Mutating a nanobody against a bacterial cysteine methyltransferase

The target is a bacterial cysteine methyltransferase: MSFFKEVYRVVKKIPKGKVLSYGQVAAMLGNPRAARQVGWALNGLQKSEKGMTETPWWRVVNKVGYLSIRGDDPTVKFLQRELLEKEGIKVSEEMVVDMDVYGWRQ

The starting binder, a nanobody, is: QVQLQESGGGLVQAGGSLRLSCAVSGIPVSSLMIYWYRQAPGKQRELVAIIIGDDIQVYADSAKGRFTISRDNTKNTVYLQMDNLKPEDTAVYYCNARHGDNEYWGQGTQVTVSS

In silico complex, binder last:
């Protein structure tokens, strides 16, 4: 099983209305230092309609709750915010999610 | 080979409506992620709307409540219905498609809204 496929499995477990950080996903895979590689796997989903819709990549944020997927690309940030808000997750004007409220506690 | 062609732009009075089309050839439109952008003279290009699959339609704040993005898989075409147009909507409108590592742009269609 590739590391990317393992990332997608973990991300699919995040419930609607909850988020994890990249580091938390990496830790769940037994590789807590692989947060950057988790980001690379989620960026790979953005290459197809299926990848974008079947795996809830929008539920992964950085450790302080900032929407950082694909760096600061405004289009991807906007899409992530809209998808999170459709799930009832509040996103601040600074593009930050309150991890104490919305963080998934496994 | 994938090609995108916008049409439906033109001159319209404020309060009027236009429907823009983005005709796609070379690939099923259902496999694409489609973005509408616009650019007014001297301004940065801005996002207007996104359609991905059957379930994702999202709009920039400037478009919410007035614009509707949709697609027709049998005509392989994406539409942007623009209602209650305002002079600030004057711009060239571009469709953008993404598939894999590839990004495709149309040539743009001019929308001019007179007061």
């Amino acid at each position: 099983m590739s590391f990317f496929k393992e990332v997608y499995r973990v991300v699919k477990k995040i419930p609607k209305g909850k988020v994890l950080s990249y580091g938390q996903v990496a830790a769940m895979l037994g590789n807590p230092r692989a947060a950057r590689q988790v980001g690379w796997a989620l960026n790979g989903l953005q290459k197809s309609e299926k990848g974008m819709t079947e795996t809830p990549w929008w539920r992964v944020v950085n450790k302080v709750g900032y929407l950082s997927i694909r760096g600061d690309d405004p289009t991807v940030k906007f899409l992530q915010r809209e998808l999170l808000e459709k799930e009832g997750i509040k996103v601040s004007e600074e593009m930050v999610v309150d991890m104490d409220v919305y963080g998934w506690r496994q | 080979q994938v090609q995108l062609q916008e049409s439906g732009g033109g001159l319209v009075q404020a309060g009027g409506s236009l429907r823009l089309s983005c005709a796609v050839s070379g690939i099923p439109v259902s496999s694409l992620m489609i973005y509408w952008y616009r650019q007014a003279p001297g301004k940065q290009r801005e996002l207007v709307a996104i359609i991905i699959g059957d379930d994702i339609q999202v709009y920039a704040d400037s478009a919410k409540g007035r614009f509707t993005i949709s697609r027709d898989n049998t005509k392989n075409t994406v539409y942007l219905q623009m209602d209650n147009l305002k002079p600030e909507d004057t711009a060239v409108y571009y469709c953008n498609a993404r598939h894999g590592d590839n990004e495709y742009w149309g040539q743009g269609t001019q929308v001019t809204v007179s007061s």

Every structure and binding outcome here is predicted from a modeled interface rather than measured.

The first candidate changes binder methionine 33 to leucine, isoleucine 50 to histidine and histidine 99 to asparagine (numbering runs sequentially along each chain). The prediction is a large loss in affinity. In the starting binder, Met33 in CDR1 lies against target Lys47, Ser48, Glu49 and Met52, Ile50 in CDR2 meets target Phe78 and Leu79, and His99 in CDR3 grazes target Lys47. The mutant cannot be placed reliably, so we cannot single out a cause. The start remains the parent sequence, the design on which new mutations are made.

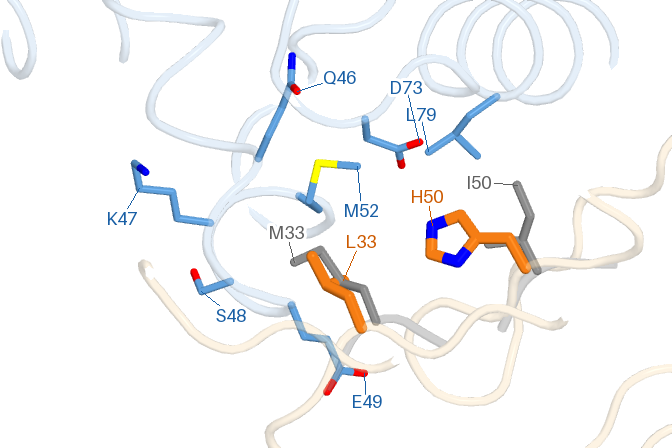
Methionine 33 to leucine and isoleucine 50 to histidine, with old side chains gray, new ones orange, and target residues, including Lys47, Met52 and Leu79, blue. Dashes in these pictures mark polar contacts in a single prediction; the description keeps to bonds found in a majority of the models.

Next come glycine 53 to glutamine, valine 58 to alanine and aspartate 101 to tyrosine. Their computed effect on binding is strongly unfavorable. The parent's Gly53 brushes target Glu49, Val58 rests on target Leu79 and Glu82, and Asp101 forms a salt bridge with target Lys47. No convincing complex emerges. Lost packing or added bulk could be responsible, and all three are dropped.

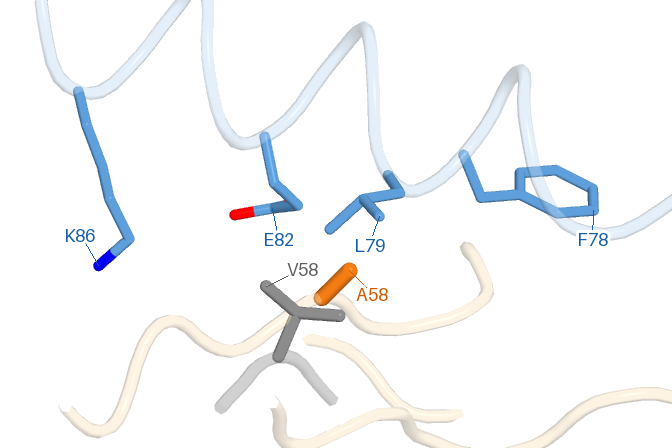
Valine 58 to alanine, beside target Phe78, Leu79, Glu82 and Lys86.

With aspartate 101 to asparagine alone, predicted affinity holds steady. This CDR3 residue trades its salt bridge to target Lys47 for a hydrogen bond, suggesting that a neutral polar partner serves that lysine about as well. The parent sequence keeps aspartate.

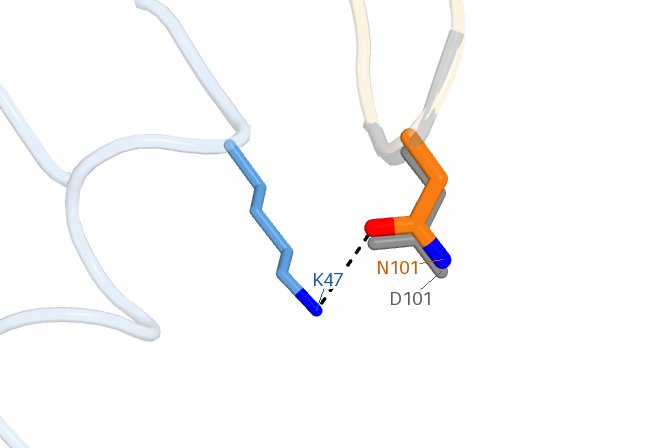
Aspartate 101 to asparagine, beside target Lys47.

Introducing serine 31 to threonine, aspartate 55 to glutamate and glutamine 57 to methionine increases modeled affinity. Before and after, binder positions 31 and 55 only skim target Glu49 and Lys86, respectively, while position 57 hydrogen-bonds to that lysine through its backbone. These contacts do not explain the gain, and no single mutation can take credit. All three enter the parent sequence.

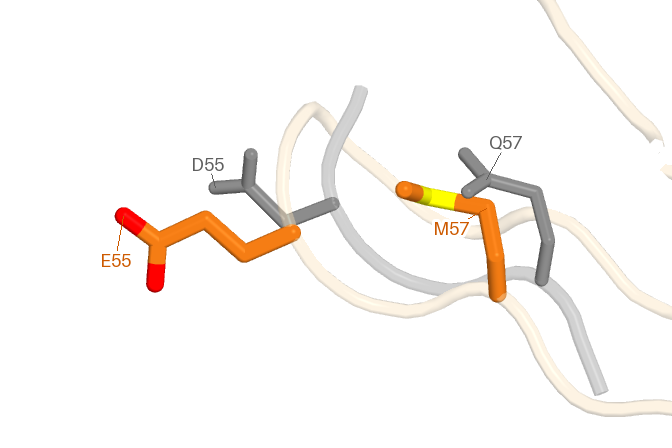
Glutamine 57 to methionine and aspartate 55 to glutamate, with no target residue close enough to draw.

For isoleucine 52 to asparagine, the prediction is a steep loss in affinity. The parent's Ile52, in CDR2, nestles against target Glu49, Met52 and Thr53, whereas the mutant finds no dependable binding position. A polar amide is probably a poor substitute for that hydrocarbon surface. Isoleucine stays.

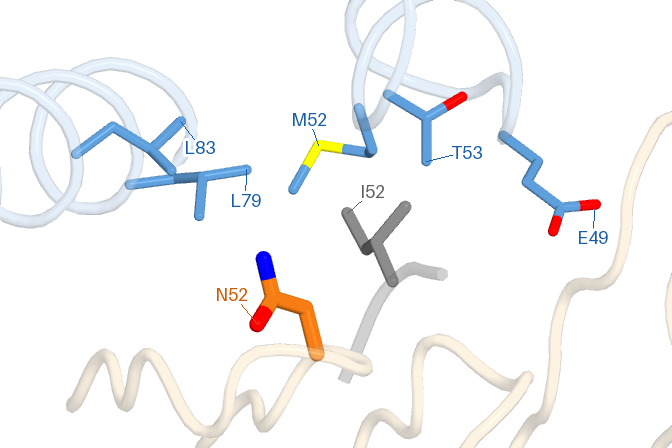
Isoleucine 52 to asparagine, among target Glu49, Met52, Thr53, Leu79 and Leu83.

Leucine 32 to histidine has a strongly unfavorable predicted effect on binding. Either residue at this CDR1 position makes only glancing contact with target Glu49, and binder Arg71 even gains a salt bridge to that glutamate. The contacts leave the loss unexplained, though leucine may help shape the loop. It is retained.

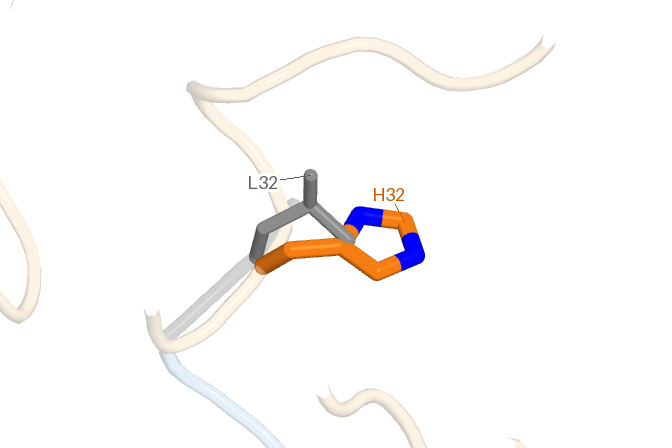
Leucine 32 to histidine, with no target residue close enough to draw.

With threonine 31 to asparagine, methionine 57 to tryptophan and aspartate 101 to proline, expected affinity drops sharply. In the parent, these positions respectively graze target Glu49, bond through the backbone to target Lys86 and pair with target Lys47. The candidate has no trustworthy placement. Proline might distort CDR3, or tryptophan might crowd its neighbors, but their effects cannot be separated. None is kept.

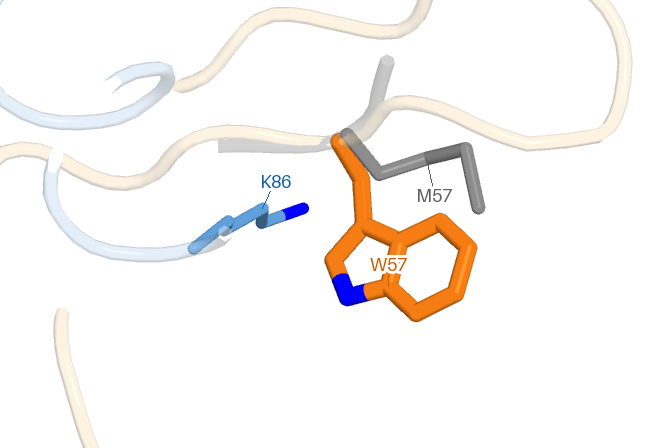
Methionine 57 to tryptophan, beside target Lys86.

Changing glycine 100 to leucine leaves modeled affinity essentially unchanged. Both residues make the same backbone-to-backbone hydrogen bond with target Lys47. That bond needs no particular side chain, and there seems to be room for a larger one. The parent sequence keeps glycine.

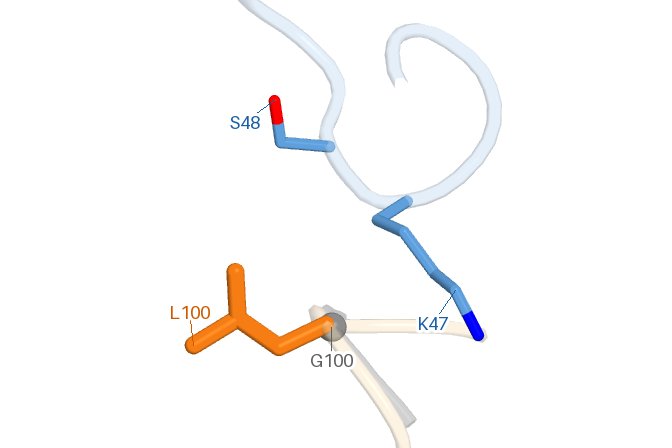
Glycine 100 to leucine, beside target Lys47 and Ser48.

For isoleucine 50 to valine, the prediction is a large loss in affinity. Binder Ile50 reaches target Phe78, but valine, one carbon shorter, holds no lasting contact with the target. New packing between binder Arg98 and target Asp73 does not compensate. Reach appears to matter here as well as hydrophobicity, and isoleucine stays.

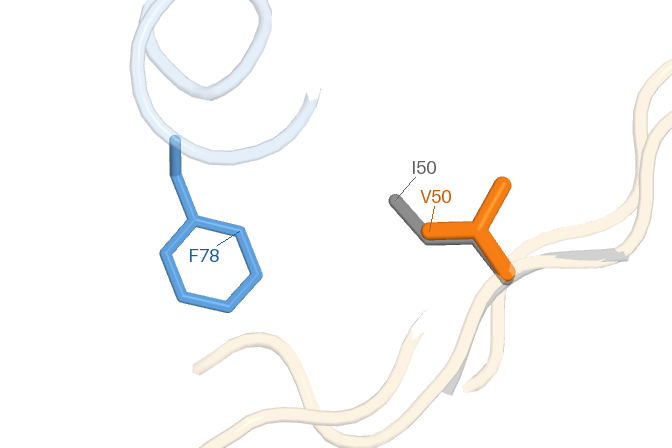
Isoleucine 50 to valine, beside target Phe78.

Isoleucine 52 to glycine is computed to be strongly unfavorable for binding. It removes the side chain that sits against target Glu49, Met52 and Thr53, and no reliable complex results. Glycine probably leaves a gap and may also loosen CDR2. The parent sequence is unchanged.

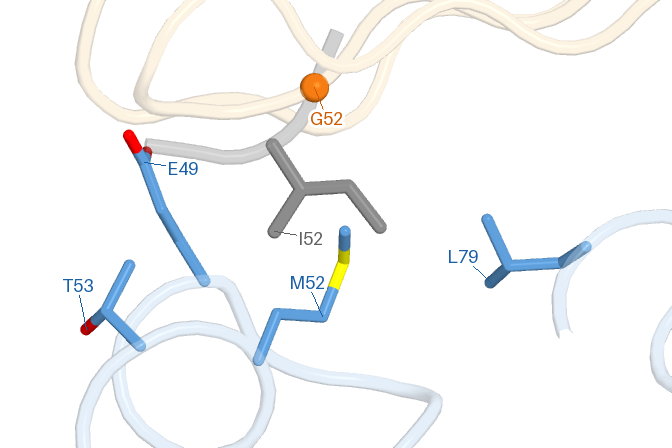
Isoleucine 52 to glycine, among target Glu49, Met52, Thr53 and Leu79.

With isoleucine 52 to leucine, predicted affinity falls a long way. Leucine still meets target Met52 and picks up Leu79, but loses the packing against Glu49 and Thr53. These two side chains differ only in branching. Taken with asparagine and glycine, this suggests that the site favors isoleucine's particular shape, and the parent keeps it.

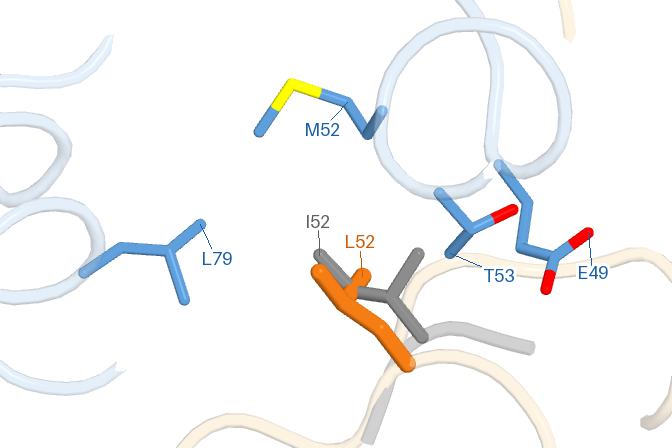
Isoleucine 52 to leucine, among target Glu49, Met52, Thr53 and Leu79.

Changing methionine 33 to lysine increases modeled affinity. Methionine lies against target Lys47, Ser48, Glu49 and Met52. Lysine keeps the Met52 contact, hydrogen-bonds to the backbone of target Gln46 and forms a salt bridge with target Asp73. Binder Tyr35 also gains a hydrogen bond and packing with Asp73, and binder Ile50 gains contact with target Leu79. A long chain with a positive tip plausibly reaches polar partners that methionine cannot use. Lys33 joins the parent sequence.

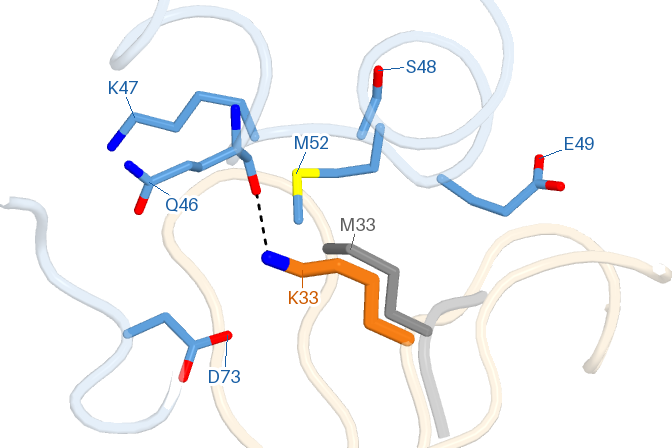
Methionine 33 to lysine, with target residues including Gln46, Met52 and Asp73.

For aspartate 101 to asparagine in this new parent, the prediction is no real difference in affinity. Binder Asp101 pairs with target Lys47 but now also sits near the negatively charged target Asp72. Asparagine hydrogen-bonds to the lysine, so relief of repulsion may offset the lost salt bridge. Aspartate stays.

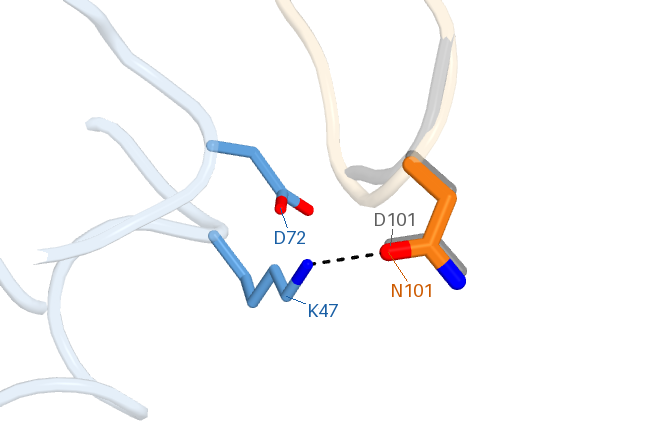
Aspartate 101 to asparagine, beside target Lys47 and Asp72.

Glutamate 55 to threonine has a favorable predicted effect on binding. The glutamate, in CDR2, has no persistent target contact, and threonine only brushes target Thr53. So light a touch does not readily explain the gain. Thr55 is carried into the parent sequence.

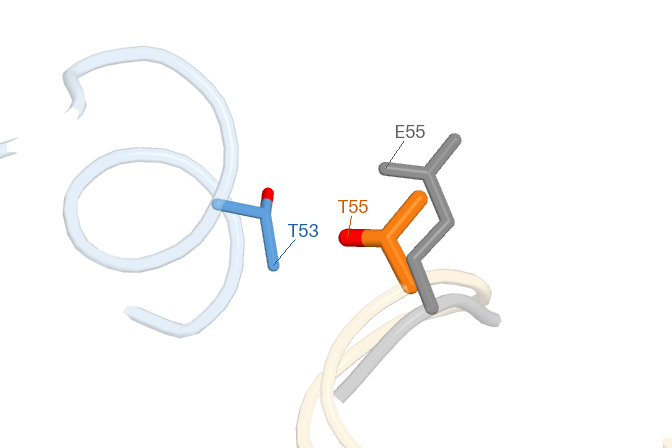
Glutamate 55 to threonine, beside target Thr53.

With aspartate 101 to asparagine made in the Thr55 parent, expected affinity holds steady. A hydrogen bond again replaces the salt bridge to target Lys47, and the like-charge pairing with target Asp72 disappears. The charge seems dispensable, but the mutation is not adopted.

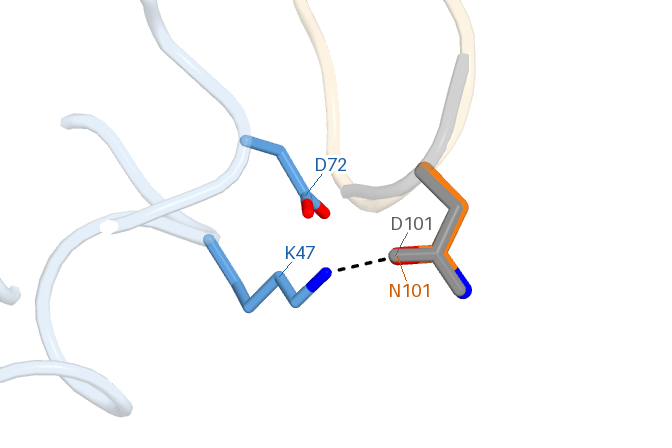
Aspartate 101 to asparagine, with target Lys47 and Asp72.

Changing tyrosine 59 to leucine leaves modeled affinity about the same. Both residues only skim target Phe78 and Glu82, which fits a peripheral role for this CDR2 position. Binder Arg98 gains a hydrogen bond to the backbone of target Asp72 without evident benefit. Tyrosine stays.

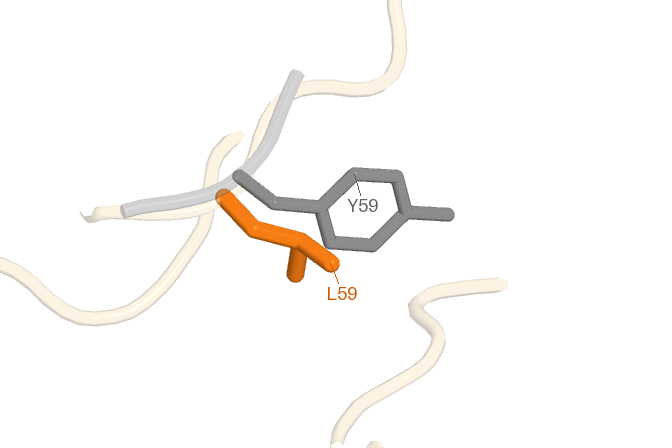
Tyrosine 59 to leucine, with no target residue close enough to draw.

For lysine 33 to leucine, the prediction is a large loss in affinity. Leucine settles against target Ser48, Glu49 and Met52, but gives up the hydrogen bond to the target's Gln46 backbone and the salt bridge to Asp73. Since methionine also trails lysine, these polar contacts appear to be worth more than nonpolar packing here. Lysine stays.

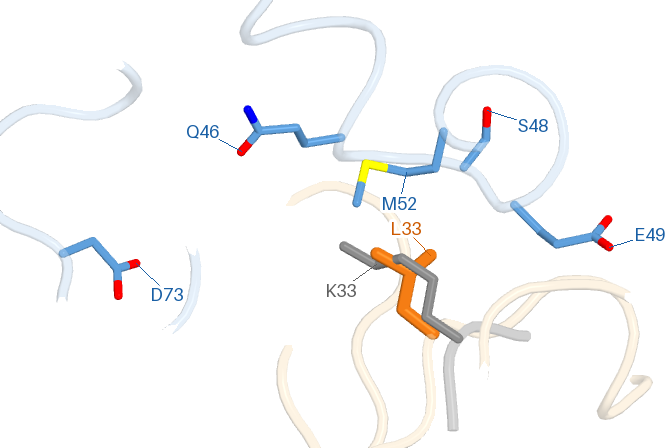
Lysine 33 to leucine, among target Gln46, Ser48, Glu49, Met52 and Asp73.

The best design carries serine 31 to threonine, methionine 33 to lysine, aspartate 55 to threonine and glutamine 57 to methionine. It has a confidently modeled interface and is predicted to bind far better than the start.

Its sequence is: QVQLQESGGGLVQAGGSLRLSCAVSGIPVSTLKIYWYRQAPGKQRELVAIIIGDTIMVYADSAKGRFTISRDNTKNTVYLQMDNLKPEDTAVYYCNARHGDNEYWGQGTQVTVSS

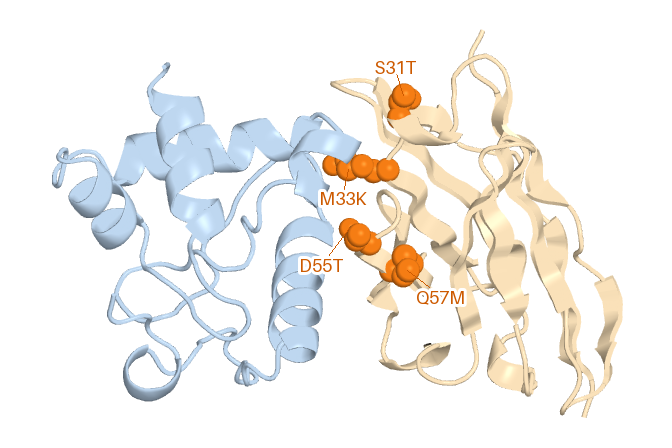
The whole final complex, with the target pale blue, the binder pale orange and side chains that differ from the start as orange spheres.

Against this target, the predictions favor a closely fitted hydrophobic patch on the binder: Ile50 on target Phe78 and Leu79, and Ile52 on target Glu49 and Met52. Binder Leu47, Ile56 and Val58 extend the patch across the target's helices, although none is tested alone. The predictions also favor lysine at binder position 33, reaching target Asp73 and the Gln46 backbone, with binder Tyr35 engaging the same aspartate.

Binder Gly53, Met57 and Gly100 add backbone hydrogen bonds to target Glu49, Lys86 and Lys47, respectively, and binder Lys64 pairs with target Glu82. In the binder, position 101 accepts aspartate or asparagine, positions 59 and 100 tolerate leucine, and position 55 prefers threonine to glutamate. The changes to avoid are shortening Ile50, altering the shape or polarity of Ile52, making position 33 nonpolar and replacing Leu32 with histidine. Even a conservative swap in the hydrophobic patch can cost a great deal of predicted affinity.